# Editing a nanobody against PqqD

The starting design is a nanobody set against a largely helical surface of coenzyme PQQ synthesis protein D (PqqD) from Bacillota.

Target: MNNLLDFIPVKNEKYTWVENENGLISIIIKRDGFVDKLMQKAFNTPKKTTVDLDEIGSLVWKNINGKNSIEKIGNILIEHLNDTDFIYERLAKYIQMLNNNDFITFKK

Starting nanobody: QVQLQESGGGLVQAGGSLRLSCAASGSNVSKYNMGWYRQAPGKQREFVAISYLGGTYYAGSVKGRFTISRDNAKNTVYLQMNSLEPEDTAVYYCNVFDDFKDYWGQGTQVTVSA

Predicted complex (target, then binder):
Amino acid sequence: MNNLLDFIPVKNEKYTWVENENGLISIIIKRDGFVDKLMQKAFNTPKKTTVDLDEIGSLVWKNINGKNSIEKIGNILIEHLNDTDFIYERLAKYIQMLNNNDFITFKK
Amino acid sequence: QVQLQESGGGLVQAGGSLRLSCAASGSNVSKYNMGWYRQAPGKQREFVAISYLGGTYYAGSVKGRFTISRDNAKNTVYLQMNSLEPEDTAVYYCNVFDDFKDYWGQGTQVTVSA
């Protein structure tokens, strides 16, 4: 497996998202399929679920645009957060979790 | 809920070696994002090493001396610490990142004497 830093992440268009007053991102998972609607009526489950990102996760998300490599995103975060040693560790954590949840894909 | 148990800390002379272990339980919840941090007295907790899918990262101060590894069958991450220096004295914490949240162990004390 080659260097994760060279990959270019892309937001999965299946998911919408909002930015709140504090600049923090919430990714919205709409539950509006037939089975979901049946569950909502039968069990009073929510129509949507949100995944709330913290400050670093929100900055990562905002800089995922299909053009920035993970390395470039890391450099942007370093400039914003003035931290050199931890940024790539935190970035790797967030990218892996976003990918595991299907919130991003990667360009070829 | 992820639970983490560290072991392997202790007293060692400068130039010596220690191997820390951290076992994760509560499911195979974060096999990709396990790592080590440390906190010296009067300082903020700082990054040491992380193992994730596709690689490892080390803090500059430990690169070349410390090695993170994992045993996925045991849900355990290890930190092999070689060429220890008094400045490595700290409480070492295991970390798992899961569900966009950090989980921490209780810490194990490492003391390096001159």

All structures and binding outcomes here are computer predictions, not measurements. Numbering runs sequentially along each chain, without an antibody scheme.

The binder's Y37, N95 and D102 make polar bonds to target K93. Its framework residues E46 and F47 lie against target F86, CDR2 reaches target L4, Y88 and Q96, and CDR3 covers target Y94 and M97. Each mutant is built from and compared with the reference, the best design so far. Edits always refer to the binder.

## 1. Y57->Q

What happens with Y57->Q in CDR2?

Prediction: Binding is reduced, and the start remains the reference. The tyrosine rests against target Y88, whereas the mutant cannot be placed reliably. Glutamine may be a poor substitute for a broad aromatic face.

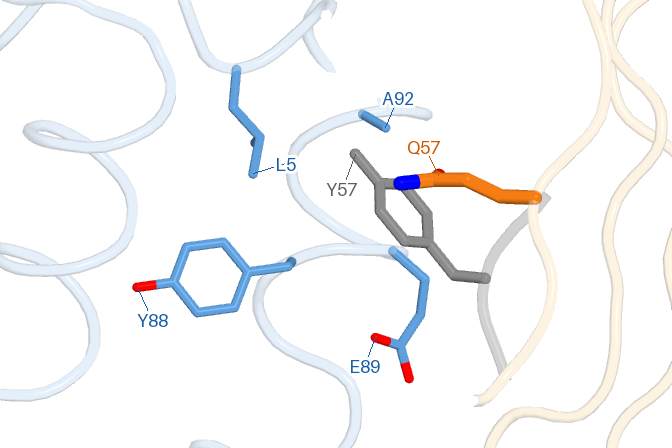
Y57->Q near target L5, Y88, E89 and A92, with the old side chain gray, the new one orange and target residues blue. In every panel, a dashed line is a polar contact in that particular model; only those that persist from model to model count as bonds in the text.

## 2. N95->R

How does N95->R in CDR3 fare?

Prediction: It reduces binding and is dropped. The asparagine hydrogen-bonds to target K93, and the mutant has no dependable pose. A long, positive arginine probably crowds or repels that lysine.

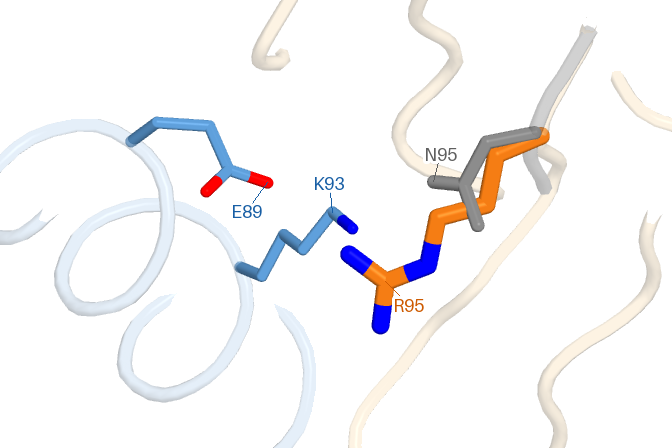
N95->R laid onto the earlier pose, beside target E89 and K93.

## 3. F97->Y and D102->Y

What follows from F97->Y and D102->Y, both in CDR3?

Prediction: Binding is reduced, so neither stays. F97 sits against target K93, Y94 and M97, while D102 forms a salt bridge with that lysine. The mutant's placement is uncertain. Losing the charge pair or burying a new hydroxyl could be responsible.

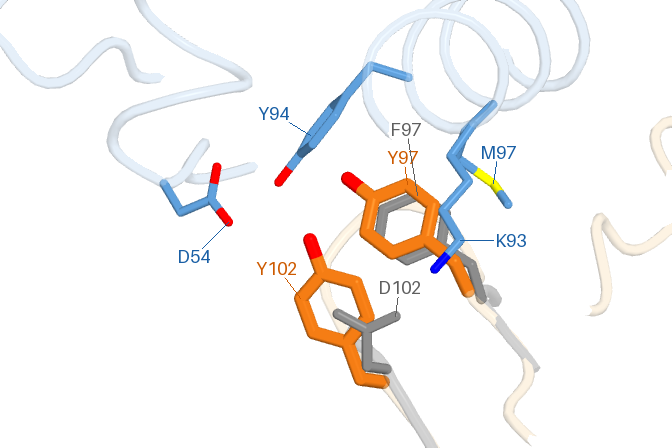
F97->Y and D102->Y laid onto the earlier pose, near target K93, Y94 and M97.

## 4. Y32->D and D99->Y

What about Y32->D in CDR1 with D99->Y in CDR3?

Prediction: The pair reduces binding and is discarded. Y32 only grazes target Q96 and N100, and D99 grazes target M97. Such faint contacts do not explain why the mutant lacks a reliable pose.

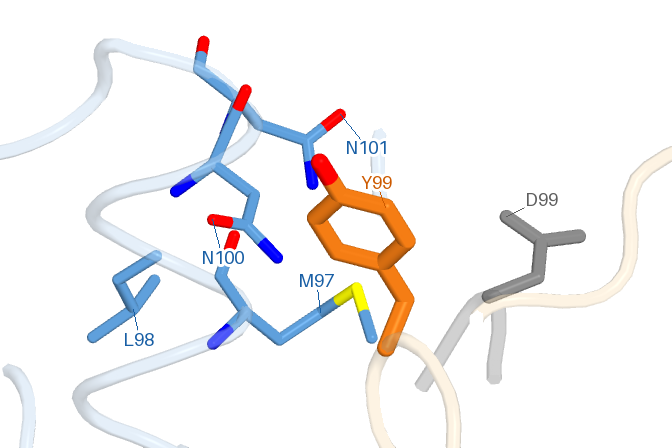
D99->Y laid onto the earlier pose, near target M97, N100 and N101.

## 5. D99->G

What does D99->G do in CDR3?

Prediction: Binding is improved, making this the reference. Glycine only brushes target Q96, M97 and N100, but the binder resettles. Its N33 gains a backbone hydrogen bond to target Q96 as L53 loses one. Binder N33 and I50 leave target K93, I50 meets target L4, and Y52 meets target Q96. Glycine's flexibility may permit this rearrangement.

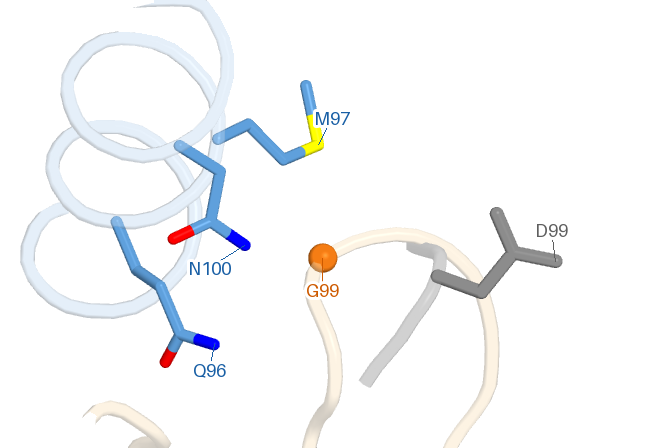
D99->G near target Q96, M97 and N100, with the old binder laid onto the new pose.

## 6. G55->R and Y58->V

How do G55->R and Y58->V in CDR2 affect binding?

Prediction: It is improved, and both edits join the reference. Where glycine hardly reached the target, arginine lies along target N2, N3, L4 and F7. Valine gives up the tyrosine's faint touch on target M1. Binder E46 and F47 also pick up target F86, and I50 picks up target E89. Arginine's reach plausibly helps, but neither edit is tested alone.

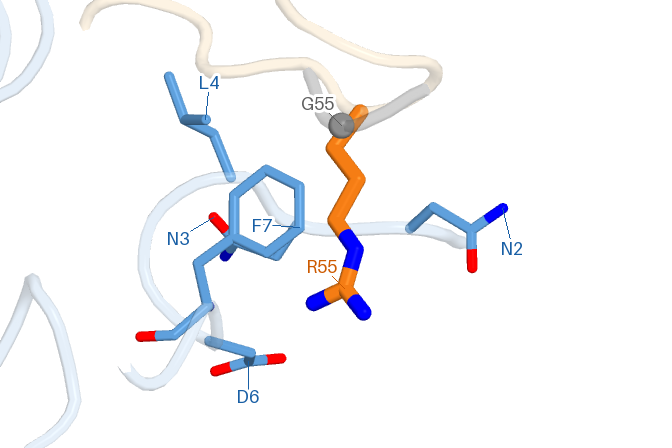
G55->R beside target N2, N3, L4 and F7.

## 7. N33->I

What comes of N33->I in CDR1?

Prediction: Binding is greatly improved, and this mutant becomes the reference. Isoleucine keeps the backbone hydrogen bond to target Q96 and adds close contact with target A92, K93 and Q96. Its branched, nonpolar side chain likely suits the alanine and the carbon stems of the other two.

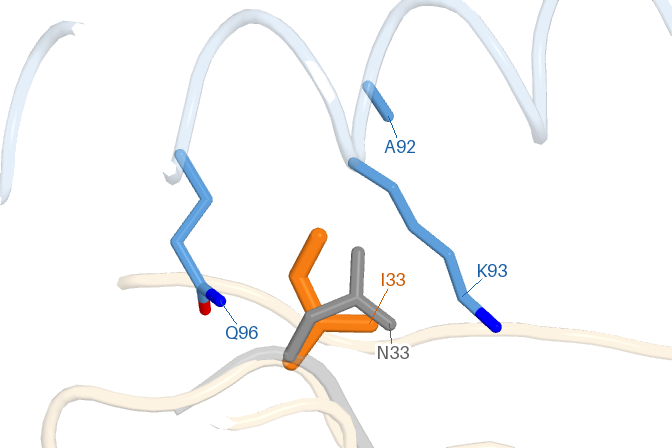
N33->I beside target A92, K93 and Q96.

## 8. Y57->M and D98->R

What is the effect of Y57->M in CDR2 with D98->R in CDR3?

Prediction: Reduced binding leaves the reference in place. Methionine keeps the tyrosine's contacts with target L5 and Y88 and adds target E89. Arginine loses the aspartate's backbone hydrogen bond to target N100 and just skims target Q96. Binder Y32, F97 and F100 gain contacts, but I50 leaves target E89 and N95 loses its bond to target K93. Those losses may outweigh the gains.

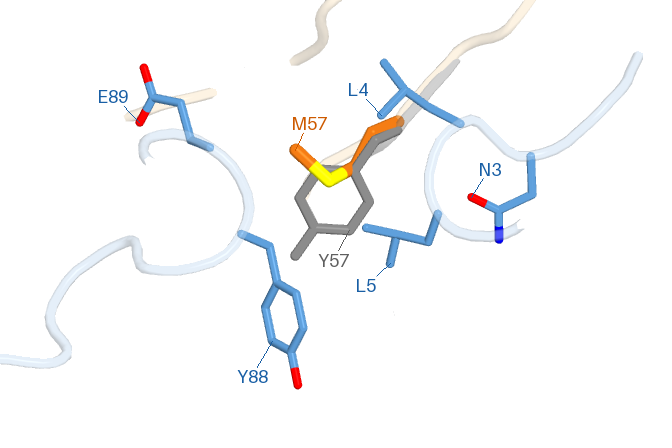
Y57->M near target L5, Y88 and E89.

## 9. L53->M and D102->G

How does L53->M in CDR2 fare alongside D102->G in CDR3?

Prediction: Binding is sharply reduced, and both are dropped. L53 nestles against target F7 and F106, and D102 pairs with target K93. No trustworthy pose emerges for the mutant. Glycine cannot form the salt bridge, a likely cost, though methionine may also fit less well.

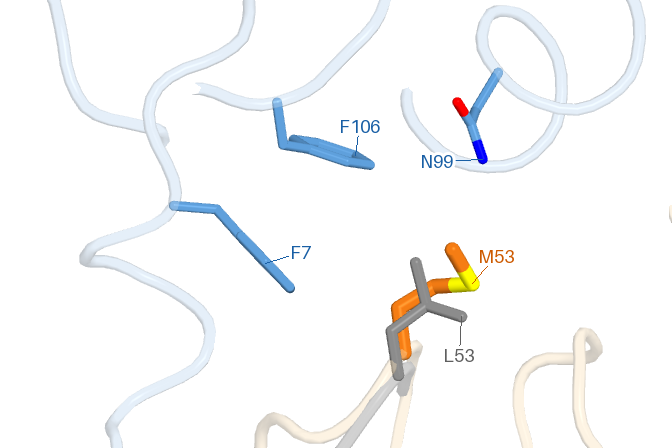
L53->M laid onto the earlier pose, near target F7, N99 and F106.

## 10. F100->R

What happens with F100->R in CDR3?

Prediction: Binding is essentially unchanged, and the reference stands. Although F100 touched the target at the start, it now has no lasting contact, and neither does arginine. That probably explains the tolerance.

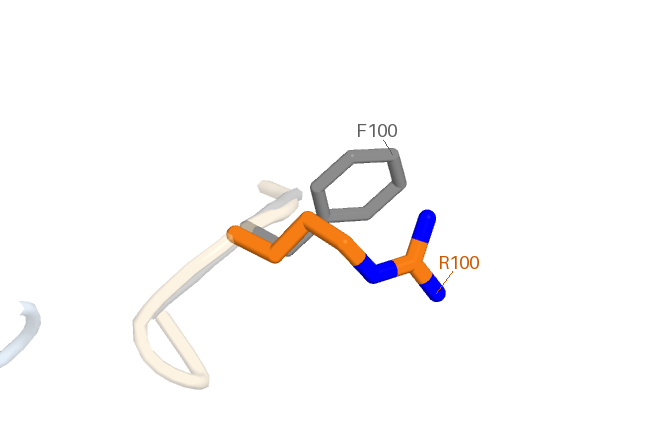
F100->R, with no target residue close enough to be drawn.

## 11. T56->D and F100->R

What if T56->D in CDR2 accompanies F100->R?

Prediction: Binding is again about unchanged, and neither is kept. Threonine and aspartate both make backbone-to-backbone hydrogen bonds with target N2 and L4, which need no particular side chain. Binder position 100 stays off the interface.

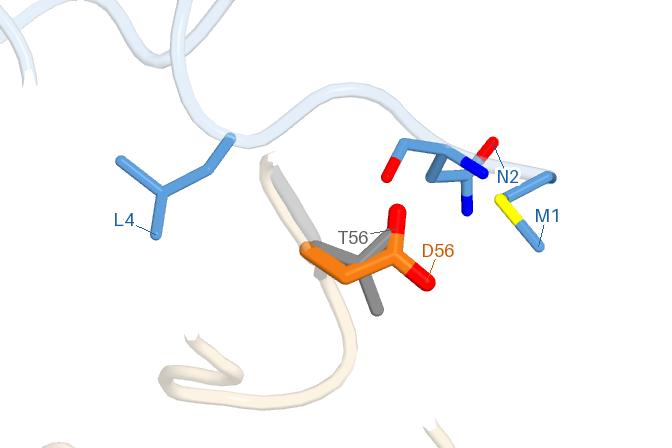
T56->D beside target M1, N2 and L4.

## 12. Y52->I and Y57->L

What do Y52->I and Y57->L do in CDR2?

Prediction: They greatly reduce binding and are discarded. Y52 contacts target L4, Q96 and F106 and hydrogen-bonds to target N99, while Y57 covers target L5 and Y88. The mutant's position is unresolved. The replacements lack rings and hydroxyls, so hydrophobicity alone seems insufficient at one or both sites.

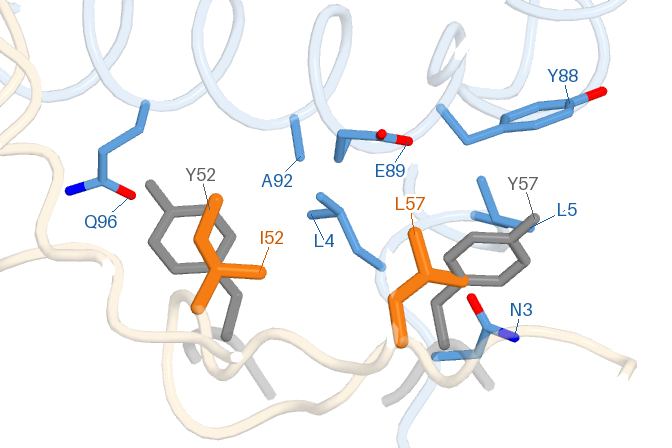
Y52->I and Y57->L near target L4, L5, Y88 and Q96.

## 13. T56->D

How does T56->D fare alone?

Prediction: With binding effectively unchanged, the reference keeps threonine. The main-chain bonds to target N2 and L4 persist, supporting the idea that the backbone does the work here.

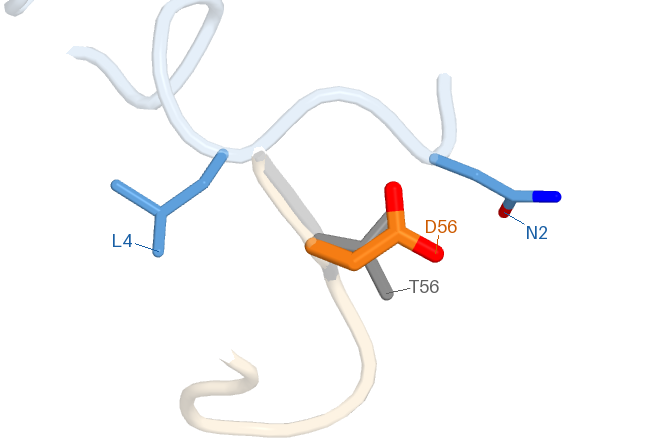
T56->D beside target N2 and L4.

## 14. I33->V and D102->N

What follows from I33->V in CDR1 with D102->N in CDR3?

Prediction: Binding is much reduced, so neither is adopted. Valine loses the isoleucine's hold on target A92, K93 and Q96, and neutral asparagine trades the salt bridge for a faint touch on target K93. The binder moves, taking E46 and F47 off target F86. Shorter reach, lost charge or both could be the cause.

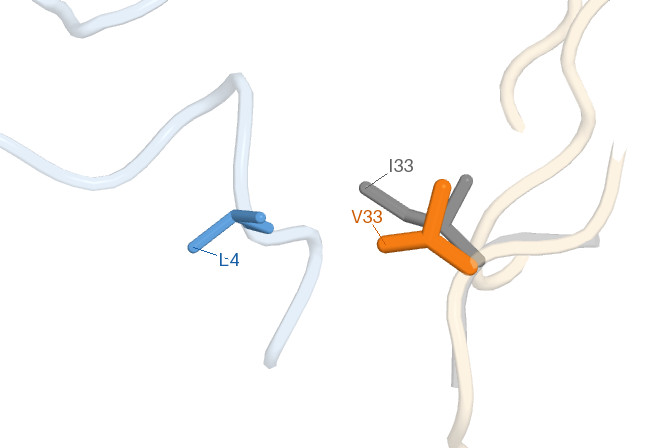
I33->V near target L4, with the old binder laid onto the new pose.

## 15. D98->I

What does D98->I do in CDR3?

Prediction: It leaves binding about unchanged and is not retained. The backbone hydrogen bond to target N100 gives way to slight contact with target Q96. Binder Y32 now meets target Q96 and F100 meets target M97, perhaps compensating.

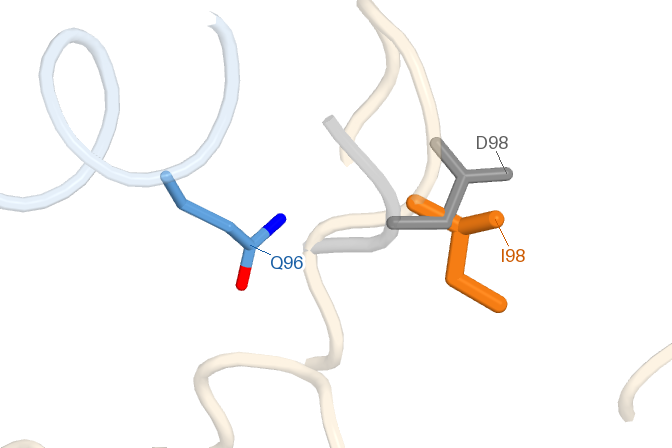
D98->I near target Q96.

## 16. R55->L and T56->D

What comes of R55->L with T56->D in CDR2?

Prediction: Binding is strongly reduced, and the reference holds. Leucine touches target L4 and L5 but loses arginine's contacts with target N2, N3 and F7, while binder position 56 loses its backbone bonds. In the altered pose, binder Y52 meets target A92 and L53 bonds to target L4, but I50 leaves that leucine and the framework leaves target F86. Since T56->D alone is neutral, the likely cause is losing arginine, possibly in combination with it.

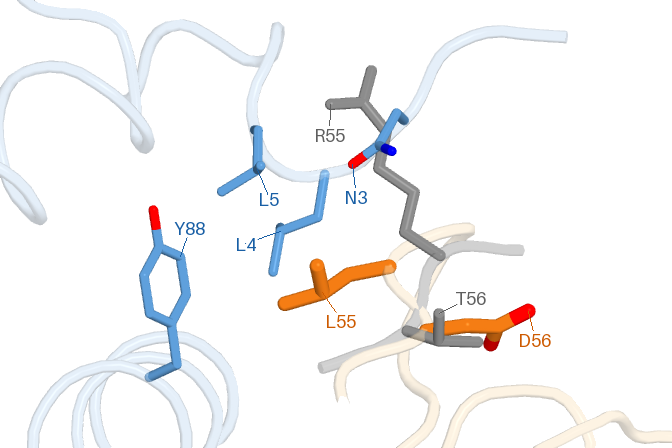
R55->L and T56->D near target N3, L4, L5 and Y88, with the old binder laid onto the new pose.

## The resulting design

The best design is mutant 7, carrying N33->I, G55->R, Y58->V and D99->G. Its predicted binding is greatly improved over the start, with a confidently modelled interface.

Final nanobody: QVQLQESGGGLVQAGGSLRLSCAASGSNVSKYIMGWYRQAPGKQREFVAISYLGRTYVAGSVKGRFTISRDNAKNTVYLQMNSLEPEDTAVYYCNVFDGFKDYWGQGTQVTVSA

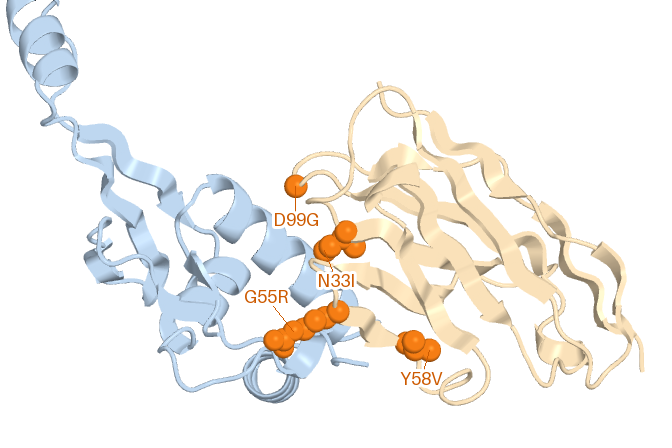
The final complex, with the target pale blue, the binder pale orange and side chains that differ from the start as orange spheres.

## What this target wants

Against the target helix bearing A92, K93 and Q96, the predictions favor nonpolar isoleucine at binder position 33. They favor polar partners for target K93, namely binder Y37, N95 and negatively charged D102, with F97 alongside.

Around the target's N-terminal segment, they favor a long arginine at binder position 55 and tyrosines at 52 and 57. Binder L53 covers target F7 and F106, while E46 and F47 cover target F86. Glycine is favored at binder position 99, whereas 56, 98 and 100 tolerate the substitutions tested singly.

The predictions disfavor arginine at binder position 95 and glutamine at 57. Every mutant lacking D102 also has reduced predicted binding, as do those that shorten I33 or R55 or replace Y52, though each of these carries a second edit.